# Mutating a nanobody against a bacterial DUF5615 domain-containing protein

Target, the DUF5615 domain-containing protein: MRILLDECIDRRFAKDIEGHEVLTVPQAGWAGIKNGELLSRAQLQFDTFVTMDRNLAFQQNIRQFTIAVIVLHAATNRLKDLRPLLPKLQLLLSTAPKGQVSSVGLD

Starting nanobody, numbered sequentially along the chain: QVQLQESGGGLVQPGSSLRLSCAASGFTFSKYWMHWVRQAPGKGPEWVSSIVGDDDHANYATSVKGRFSISRDNPSKTLYLQMNSLRPEDSAVYYCAATRLGRPRARAGEYDYRGQGTQVTVSS

Modelled complex:
């Protein structure tokens, strides 16, 4: 799978995701691009967009895009708070439906 | 005219090593996310590894992690795949592929360019 990590996510987290092609928004050359425009670009190159922006589904009509969106629910965007989500994220990355929002958190 | 030319394949025994090369021309090599993809007979394409920028940001399929190492040399416009501890299931045609970064794409697709491939066969 081709995975795009939102700009706010620690770049070291990209290295922790195994078995997938992973870039961050800055590595893709898209730093500072707004969510709607970002998703329009990303859907042409990526299967899944991973973010911490819980409001994305309320701001954008995700169903119009051919990319899966995964929202990480962590206390902060720091690596220590993101790493515990890896097992659940890894399971979801290959099955998350495109045009939909899925959530990953500690439950 | 864009070209990706793979080389370095061959017939080897299990446990052997091979180093694949991909010579690129016709585009600004440093602006591309570079990939190795392999295809065994009767199977669909399988992503192997990708590298962006320098050697510090590389990703691997779980089936090859720890055995394969991707690298690139931007001045010589060359992509490499070092394959160690080869297994019979690594037998495939290996393709070099490129994805443009920084510009919006005009259409959907996994790769902007793909080479002709080089055959790797691991057999006793």
């Amino acid at each position: 799978m081709r995975i795009l990590l939102d700009e706010c996510i620690d770049r070291r987290f990209a290295k922790d995701i195994e078995g997938h092609e992973v870039l961050t928004v800055p590595q893709a050359g898209w730093a500072g691009i707004k969510n709607g425009e970002l998703l329009s670009r990303a859907q042409l190159q990526f299967d899944t967009f991973v973010t911490m922006d819980r409001n994305l589904a309320f701001q954008q009509n995700i169903r119009q895009f051919t990319i899966a969106v995964i929202v990480l629910h962590a206390a902060t965007n720091r690596l220590k708070d993101l790493r515990p989500l890896l097992p659940k994220l890894q399971l979801l990355l290959s099955t998350a439906p495109k045009g939909q929002v899925s959530s990953v958190g500690l439950d | 005219q864009v070209q990706l030319q793979e080389s370095g394949g061959g017939l080897v025994q299990p446990g052997s090593s091979l180093r694949l090369s991909c010579a690129a021309s016709g585009f600004t090599f440093s602006k591309y996310w570079m990939h190795w993809v392999r295809q065994a007979p009767g199977k669909g394409p399988e992503w192997v590894s990708s590298i962006v920028g320098d050697d510090d940001h590389a990703n691997y399929a779980t089936s090859v992690k720890g055995r394969f190492s991707i690298s690139r040399d931007n001045p010589s416009k060359t992509l490499y795949l070092q394959m160690n501890s080869l297994r019979p299931e690594d037998s495939a045609v290996y393709y070099c592929a490129a994805t443009r970064l920084g510009r919006p794409r005009a259409r959907a697709g996994e790769y902007d360019y793909r080479g002709q491939g080089t055959q790797v066969t691991v057999s006793s």

All structures and binding effects described here come from computational prediction rather than measurement.

## 1. S50Y, N59V and T99Y

Problem: What happens when the nanobody takes S50Y and N59V in CDR2, plus T99Y in CDR3?

Solution: Predicted binding is greatly reduced, and the starting design remains the incumbent. Binder S50, N59 and T99 originally hydrogen-bond to the target's E21, V22 backbone and R2, respectively. Valine cannot make asparagine's bond, and two tyrosines may crowd the interface, but the candidate has no reliable placement to confirm this.

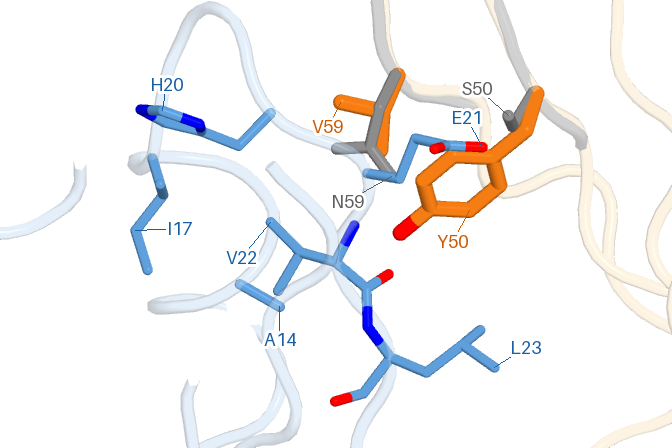
N59V and S50Y are overlaid on the earlier pose near target E21 and V22, with old side chains gray, new ones orange and target residues blue. Here and below, any dashes link polar atoms that lie close in one sampled model; some don't hold up in repeat predictions, and the text doesn't count them.

## 2. W33N and H35W

Problem: How does moving CDR1's tryptophan, through W33N and H35W, affect the design?

Solution: The candidate ranks far lower, and its position on the target is uncertain. In the incumbent, W33 rests against target R2, E21, L23 and F46, while binder H35 hydrogen-bonds to E21. A tryptophan two positions along probably replaces neither that broad contact nor the polar bond.

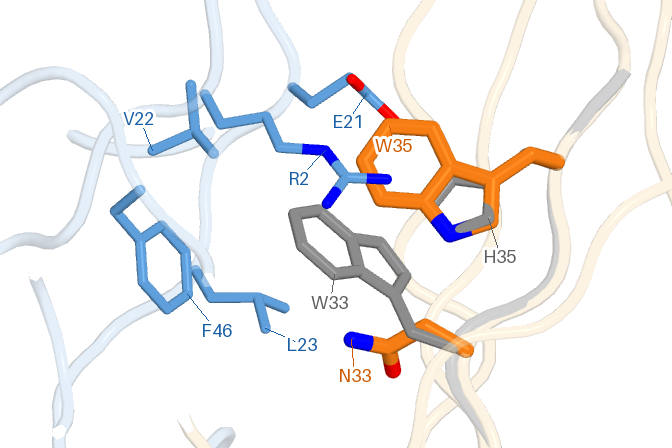
W33N and H35W are superimposed on the earlier pose beside target R2, E21, L23 and F46.

## 3. L101N and R105K

Problem: What do L101N and R105K do in CDR3?

Solution: The pair is computed to be strongly unfavorable, with no dependable bound arrangement. Binder L101 normally touches target A28, and binder R105 lies along target L44 and Q45. Asparagine gives up nonpolar surface, while lysine keeps the charge but lacks arginine's flat guanidinium group. Either loss could matter.

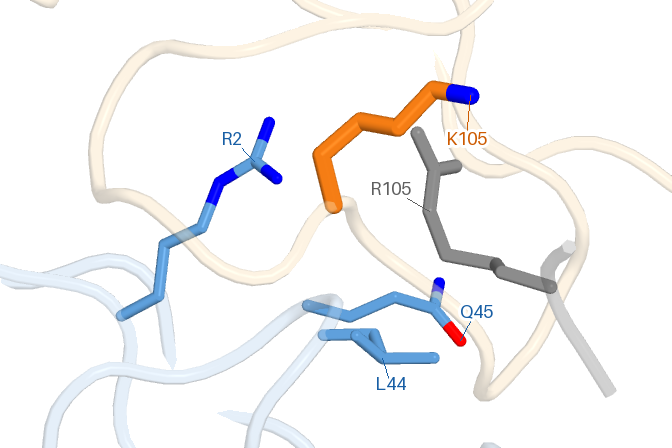
R105K is laid onto the earlier pose near target R2, L44 and Q45.

## 4. H57S

Problem: How does the design respond to H57S in CDR2?

Solution: Predicted binding is improved, making this the new incumbent. Histidine leans on target Q27 and hydrogen-bonds to both it and the target's V22 backbone. Serine keeps only the bond to Q27. A small hydroxyl side chain may make that bond more comfortably, though the contacts alone do not explain the gain.

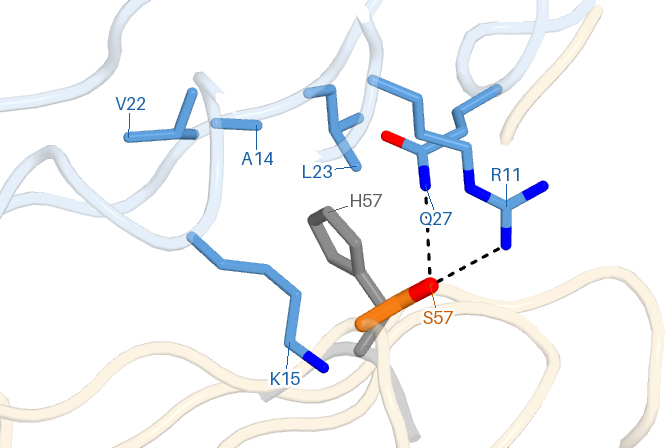
H57S is shown with target residues including V22, L23 and Q27.

## 5. S50M and R105N

Problem: What follows from pairing S50M in CDR2 with R105N in CDR3?

Solution: This combination is expected to hurt considerably and is dropped. Methionine trades serine's hydrogen bond to target E21 for packing against E21 and V22. Binder N59 loses its packing on V22 and bonds to the target's H20 backbone. Meanwhile, the shorter N105 gives up arginine's contacts with target L44 and Q45, so either loop could be responsible.

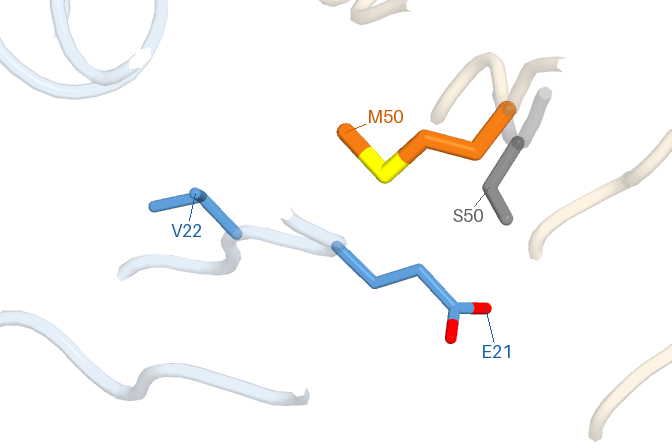
S50M appears beside target E21 and V22.

## 6. T99E

Problem: What is the effect of adding a negative charge to CDR3 with T99E?

Solution: The candidate ranks lower, so the incumbent stays. Glutamate turns threonine's hydrogen bond with target R2 into a salt bridge and adds a bond to target Q45. However, binder L101 loses contact with target A28, and the binder's E110 backbone loses its bond to R2. Those losses may outweigh the attractive charge pair.

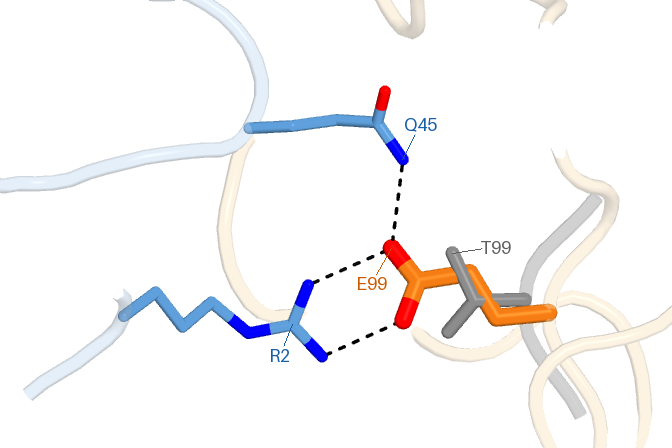
T99E is drawn with target R2 and Q45.

## 7. S50T

Problem: How does one extra methyl group, from S50T in CDR2, play out?

Solution: Predicted binding is sharply reduced, and no trustworthy complex emerges. Threonine retains a hydroxyl like the one serine offers target E21, but its side chain is branched. Together with the tyrosine and methionine candidates, this suggests little spare room at binder position 50.

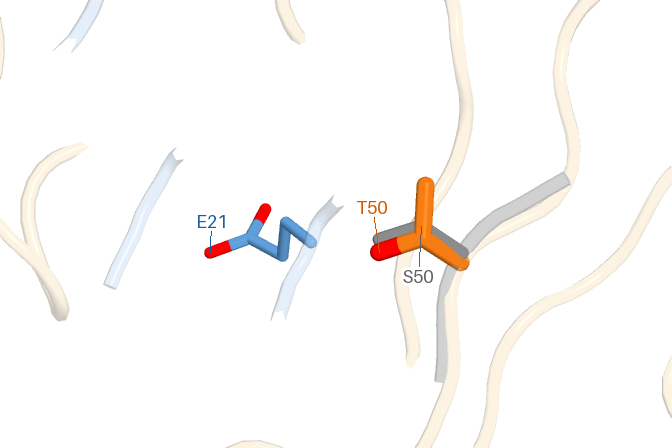
S50T is shown next to target E21.

## 8. V52H and N59L

Problem: Where do the CDR2 mutations V52H and N59L leave the design?

Solution: It ranks far below the incumbent and cannot be placed reliably. Beforehand, binder V52 meets target L23, and binder N59 meets target V22. Histidine may be too large or polar beside that leucine, while L59 lacks an amide for the nearby target backbone. Their effects cannot be separated.

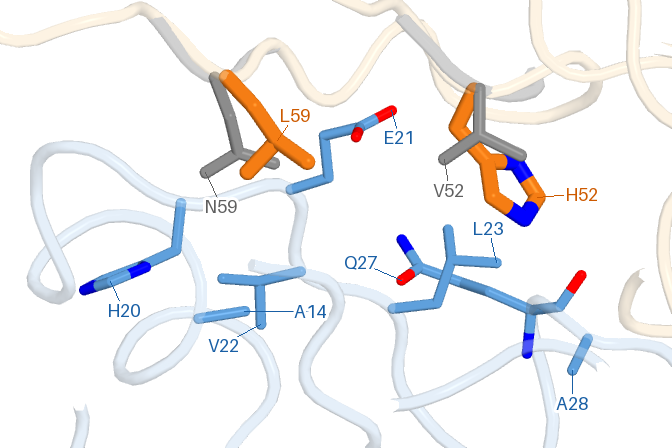
N59L and V52H are overlaid on the earlier pose near target V22, L23 and Q27.

## 9. S30D, T99E and A108R

Problem: What if T99E comes with A108R in CDR3 and S30D in CDR1?

Solution: The trio is computed to be favorable, and all three mutations join H57S in the incumbent. Where alanine only grazes target L44, R108 lies against it, hydrogen-bonds to the target's Q43 and F46 backbones and forms a salt bridge with target D47, despite the like charge of target K98 nearby.

Binder E99 again engages target R2 and Q45, and this time binder L101 gains contact with target L23, although binder W33 loses R2. Position 30 has no lasting target contact before or after. Since T99E alone ranks lower, arginine's reach is a plausible source of the gain, but no candidate isolates it.

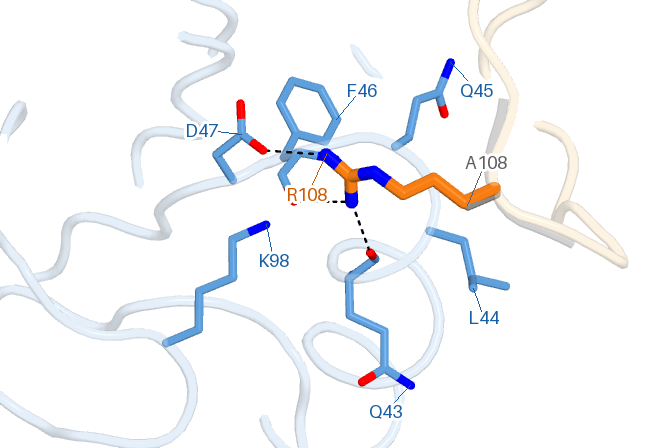
A108R is shown among target Q43, L44, F46, D47 and K98.

## 10. R100G and G109T

Problem: How does CDR3 fare when R100G adds a glycine and G109T removes one?

Solution: The candidate ranks higher, and both mutations carry forward. Position 100 bonds to target Q45 through its backbone, which glycine still does. Position 109 goes from brushing target L44 to a backbone-to-backbone hydrogen bond with it.

Elsewhere, binder W33 regains target R2, and binder R105 adds a bond to Q45. Binder N59 switches its bond from the target's V22 backbone to that of I17, while binder S50 loses its bond to target E21. Relocating a flexible glycine may let the loop settle more snugly.

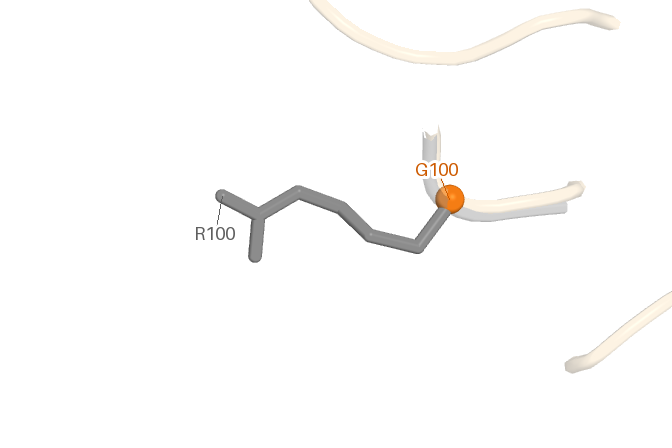
R100G is shown with no target residue close enough to draw.

## 11. R105L, R108G and Y111P

Problem: What comes of combining R105L, R108G and Y111P in CDR3?

Solution: The set is expected to hurt badly, and its binding geometry is unresolved. It removes both arginines that engage the target's Q43 to D47 stretch, along with the tyrosine that hydrogen-bonds to target E21. None of the replacement side chains can hydrogen-bond, and proline may also distort the loop.

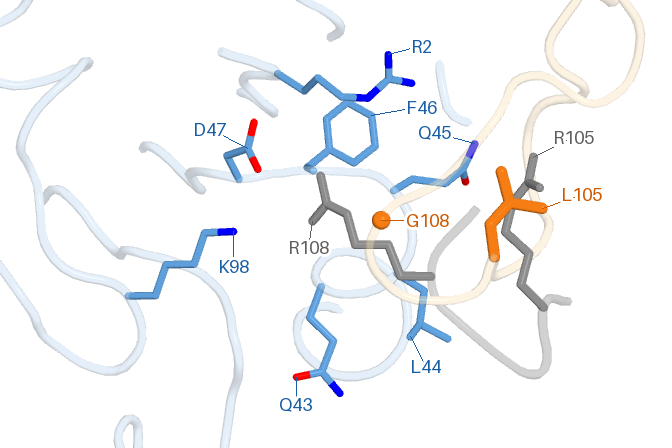
R108G and R105L are superimposed on the earlier pose near target L44, Q45 and D47.

## 12. V52M, R105S and R108H

Problem: How do R105S and R108H in CDR3 perform alongside V52M in CDR2?

Solution: Predicted binding is greatly reduced, with no convincing placement on the target. Serine and histidine are polar but probably too short to reproduce the arginines' bonds to target Q45 and D47. Methionine may also fit less neatly than valine against target L23 and Q27.

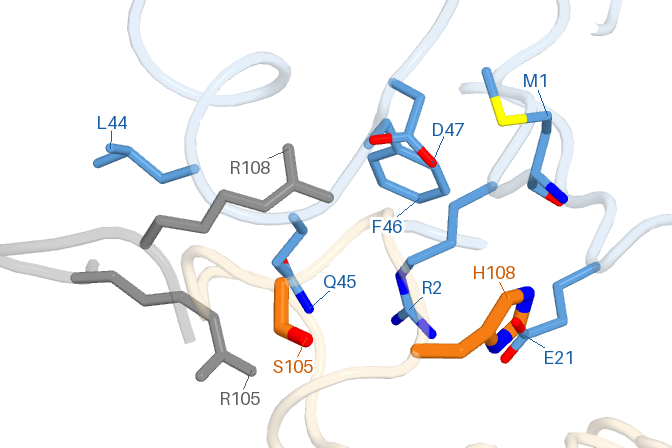
R108H and R105S are laid onto the earlier pose beside target R2, L44, Q45 and D47.

## 13. S57H, E99I and R108A

Problem: What happens when the reversions S57H and R108A accompany E99I in CDR3?

Solution: The result is computed to be highly unfavorable. Binder H57 keeps the bond to target Q27 and adds packing on target R11, A14 and Q27. But I99 only skims target R2 and Q45, and A108 retains just the contact with target L44. Losing both positions' salt bridges, plus binder T109's backbone bond to L44, probably outweighs the extra packing.

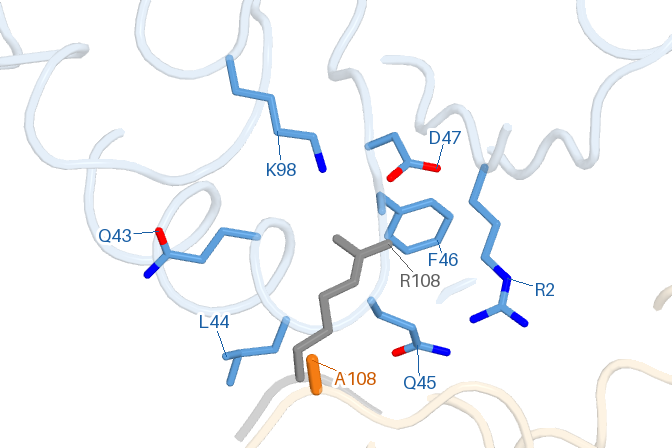
R108A appears with target residues including L44, F46 and D47.

## 14. H35L

Problem: What does the nonpolar substitution H35L do in CDR1?

Solution: This single mutation ranks far lower. Histidine hydrogen-bonds to target E21, whereas leucine hardly reaches it and offers its carboxylate no polar partner. Binder S57, N59 and R105 also lose hydrogen bonds to the target, suggesting that H35 helps align the wider interface.

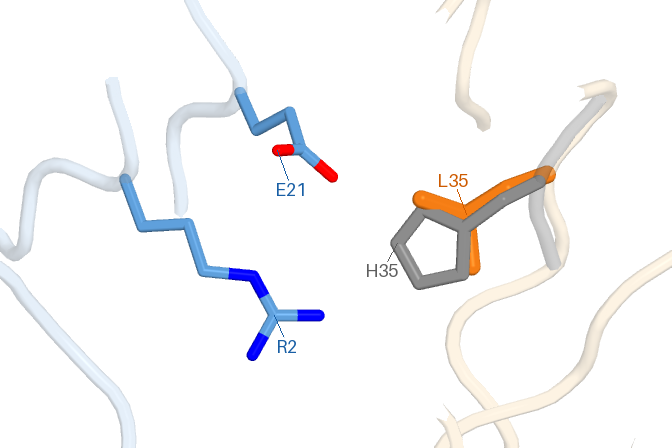
H35L is drawn beside target R2 and E21.

## 15. G102F and T109A

Problem: How do G102F and T109A in CDR3 compare with the incumbent?

Solution: Predicted binding is much reduced. Binder G102 and T109 make backbone-to-backbone bonds with target A28 and L44, respectively, and both fade to marginal contacts. A new bond from the binder's L101 backbone to target W30 appears insufficient compensation. These side chains may matter by shaping the backbone, since glycine adopts conformations that phenylalanine resists.

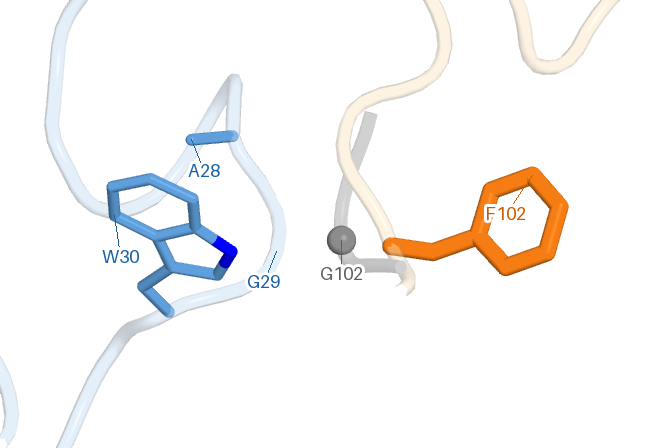
G102F is shown near target A28, G29 and W30.

## 16. V52T and S57H

Problem: What results from V52T and S57H in CDR2?

Solution: The pair is expected to hurt substantially and is not kept. Threonine resembles valine in shape but is more polar, and it loses the packing against target L23 and Q27. H57 exchanges serine's Q27 bond for one to the target's V22 backbone and rests on target A14 and K15. Disengaging from L23 and Q27 may explain the drop.

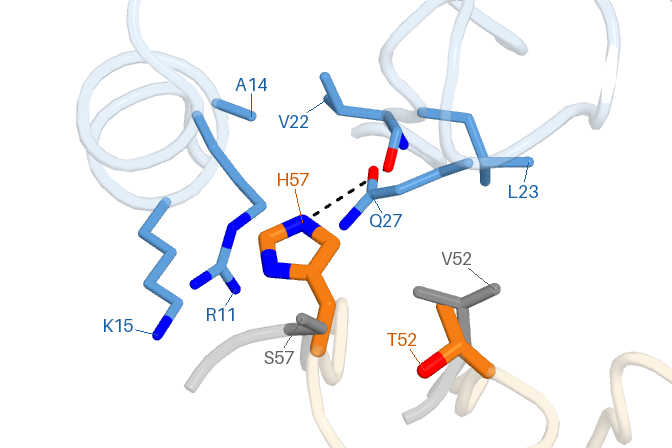
S57H and V52T appear with target A14, K15, V22, L23 and Q27.

## What this target wants from a binder

Candidate 10 is the overall best, ranking far higher than the start with a confidently predicted interface. It carries S30D, H57S, T99E, R100G, A108R and G109T.

Its sequence: QVQLQESGGGLVQPGSSLRLSCAASGFTFDKYWMHWVRQAPGKGPEWVSSIVGDDDSANYATSVKGRFSISRDNPSKTLYLQMNSLRPEDSAVYYCAAEGLGRPRARRTEYDYRGQGTQVTVSS

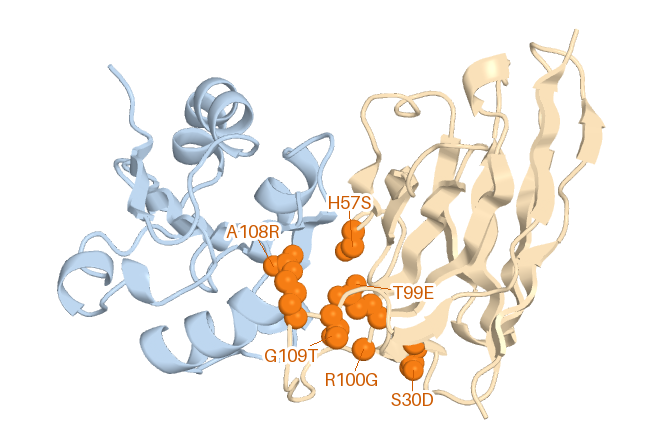
The whole final complex shows the target in pale blue and the binder in pale orange, with side chains that differ from the start as orange spheres.

Around the target's E21 to L23 strand, the predictions favor keeping broad aromatic surfaces at binder W33 and framework W47, a hydrogen-bonding histidine at 35 and a compact nonpolar residue at 52. Small serines suit positions 50 and 57, while binder N59 and Y60 bond to the target backbone.

In CDR3, they favor complementary charges in combination: binder E99 and E110 facing target R2, and binder R108 reaching target D47. Binder R105 supplies a long side chain along target L44 and Q45, and binder L101 covers target L23 and A28. The loop's G100, G102 and T109 contribute backbone bonds.

The predictions disfavor enlarging binder position 50, placing leucine at 35 and adding E99 alone. Candidates that replace the arginines at 105 and 108 or disrupt CDR3's backbone bonds also rank far lower, although that evidence comes only from combined mutations.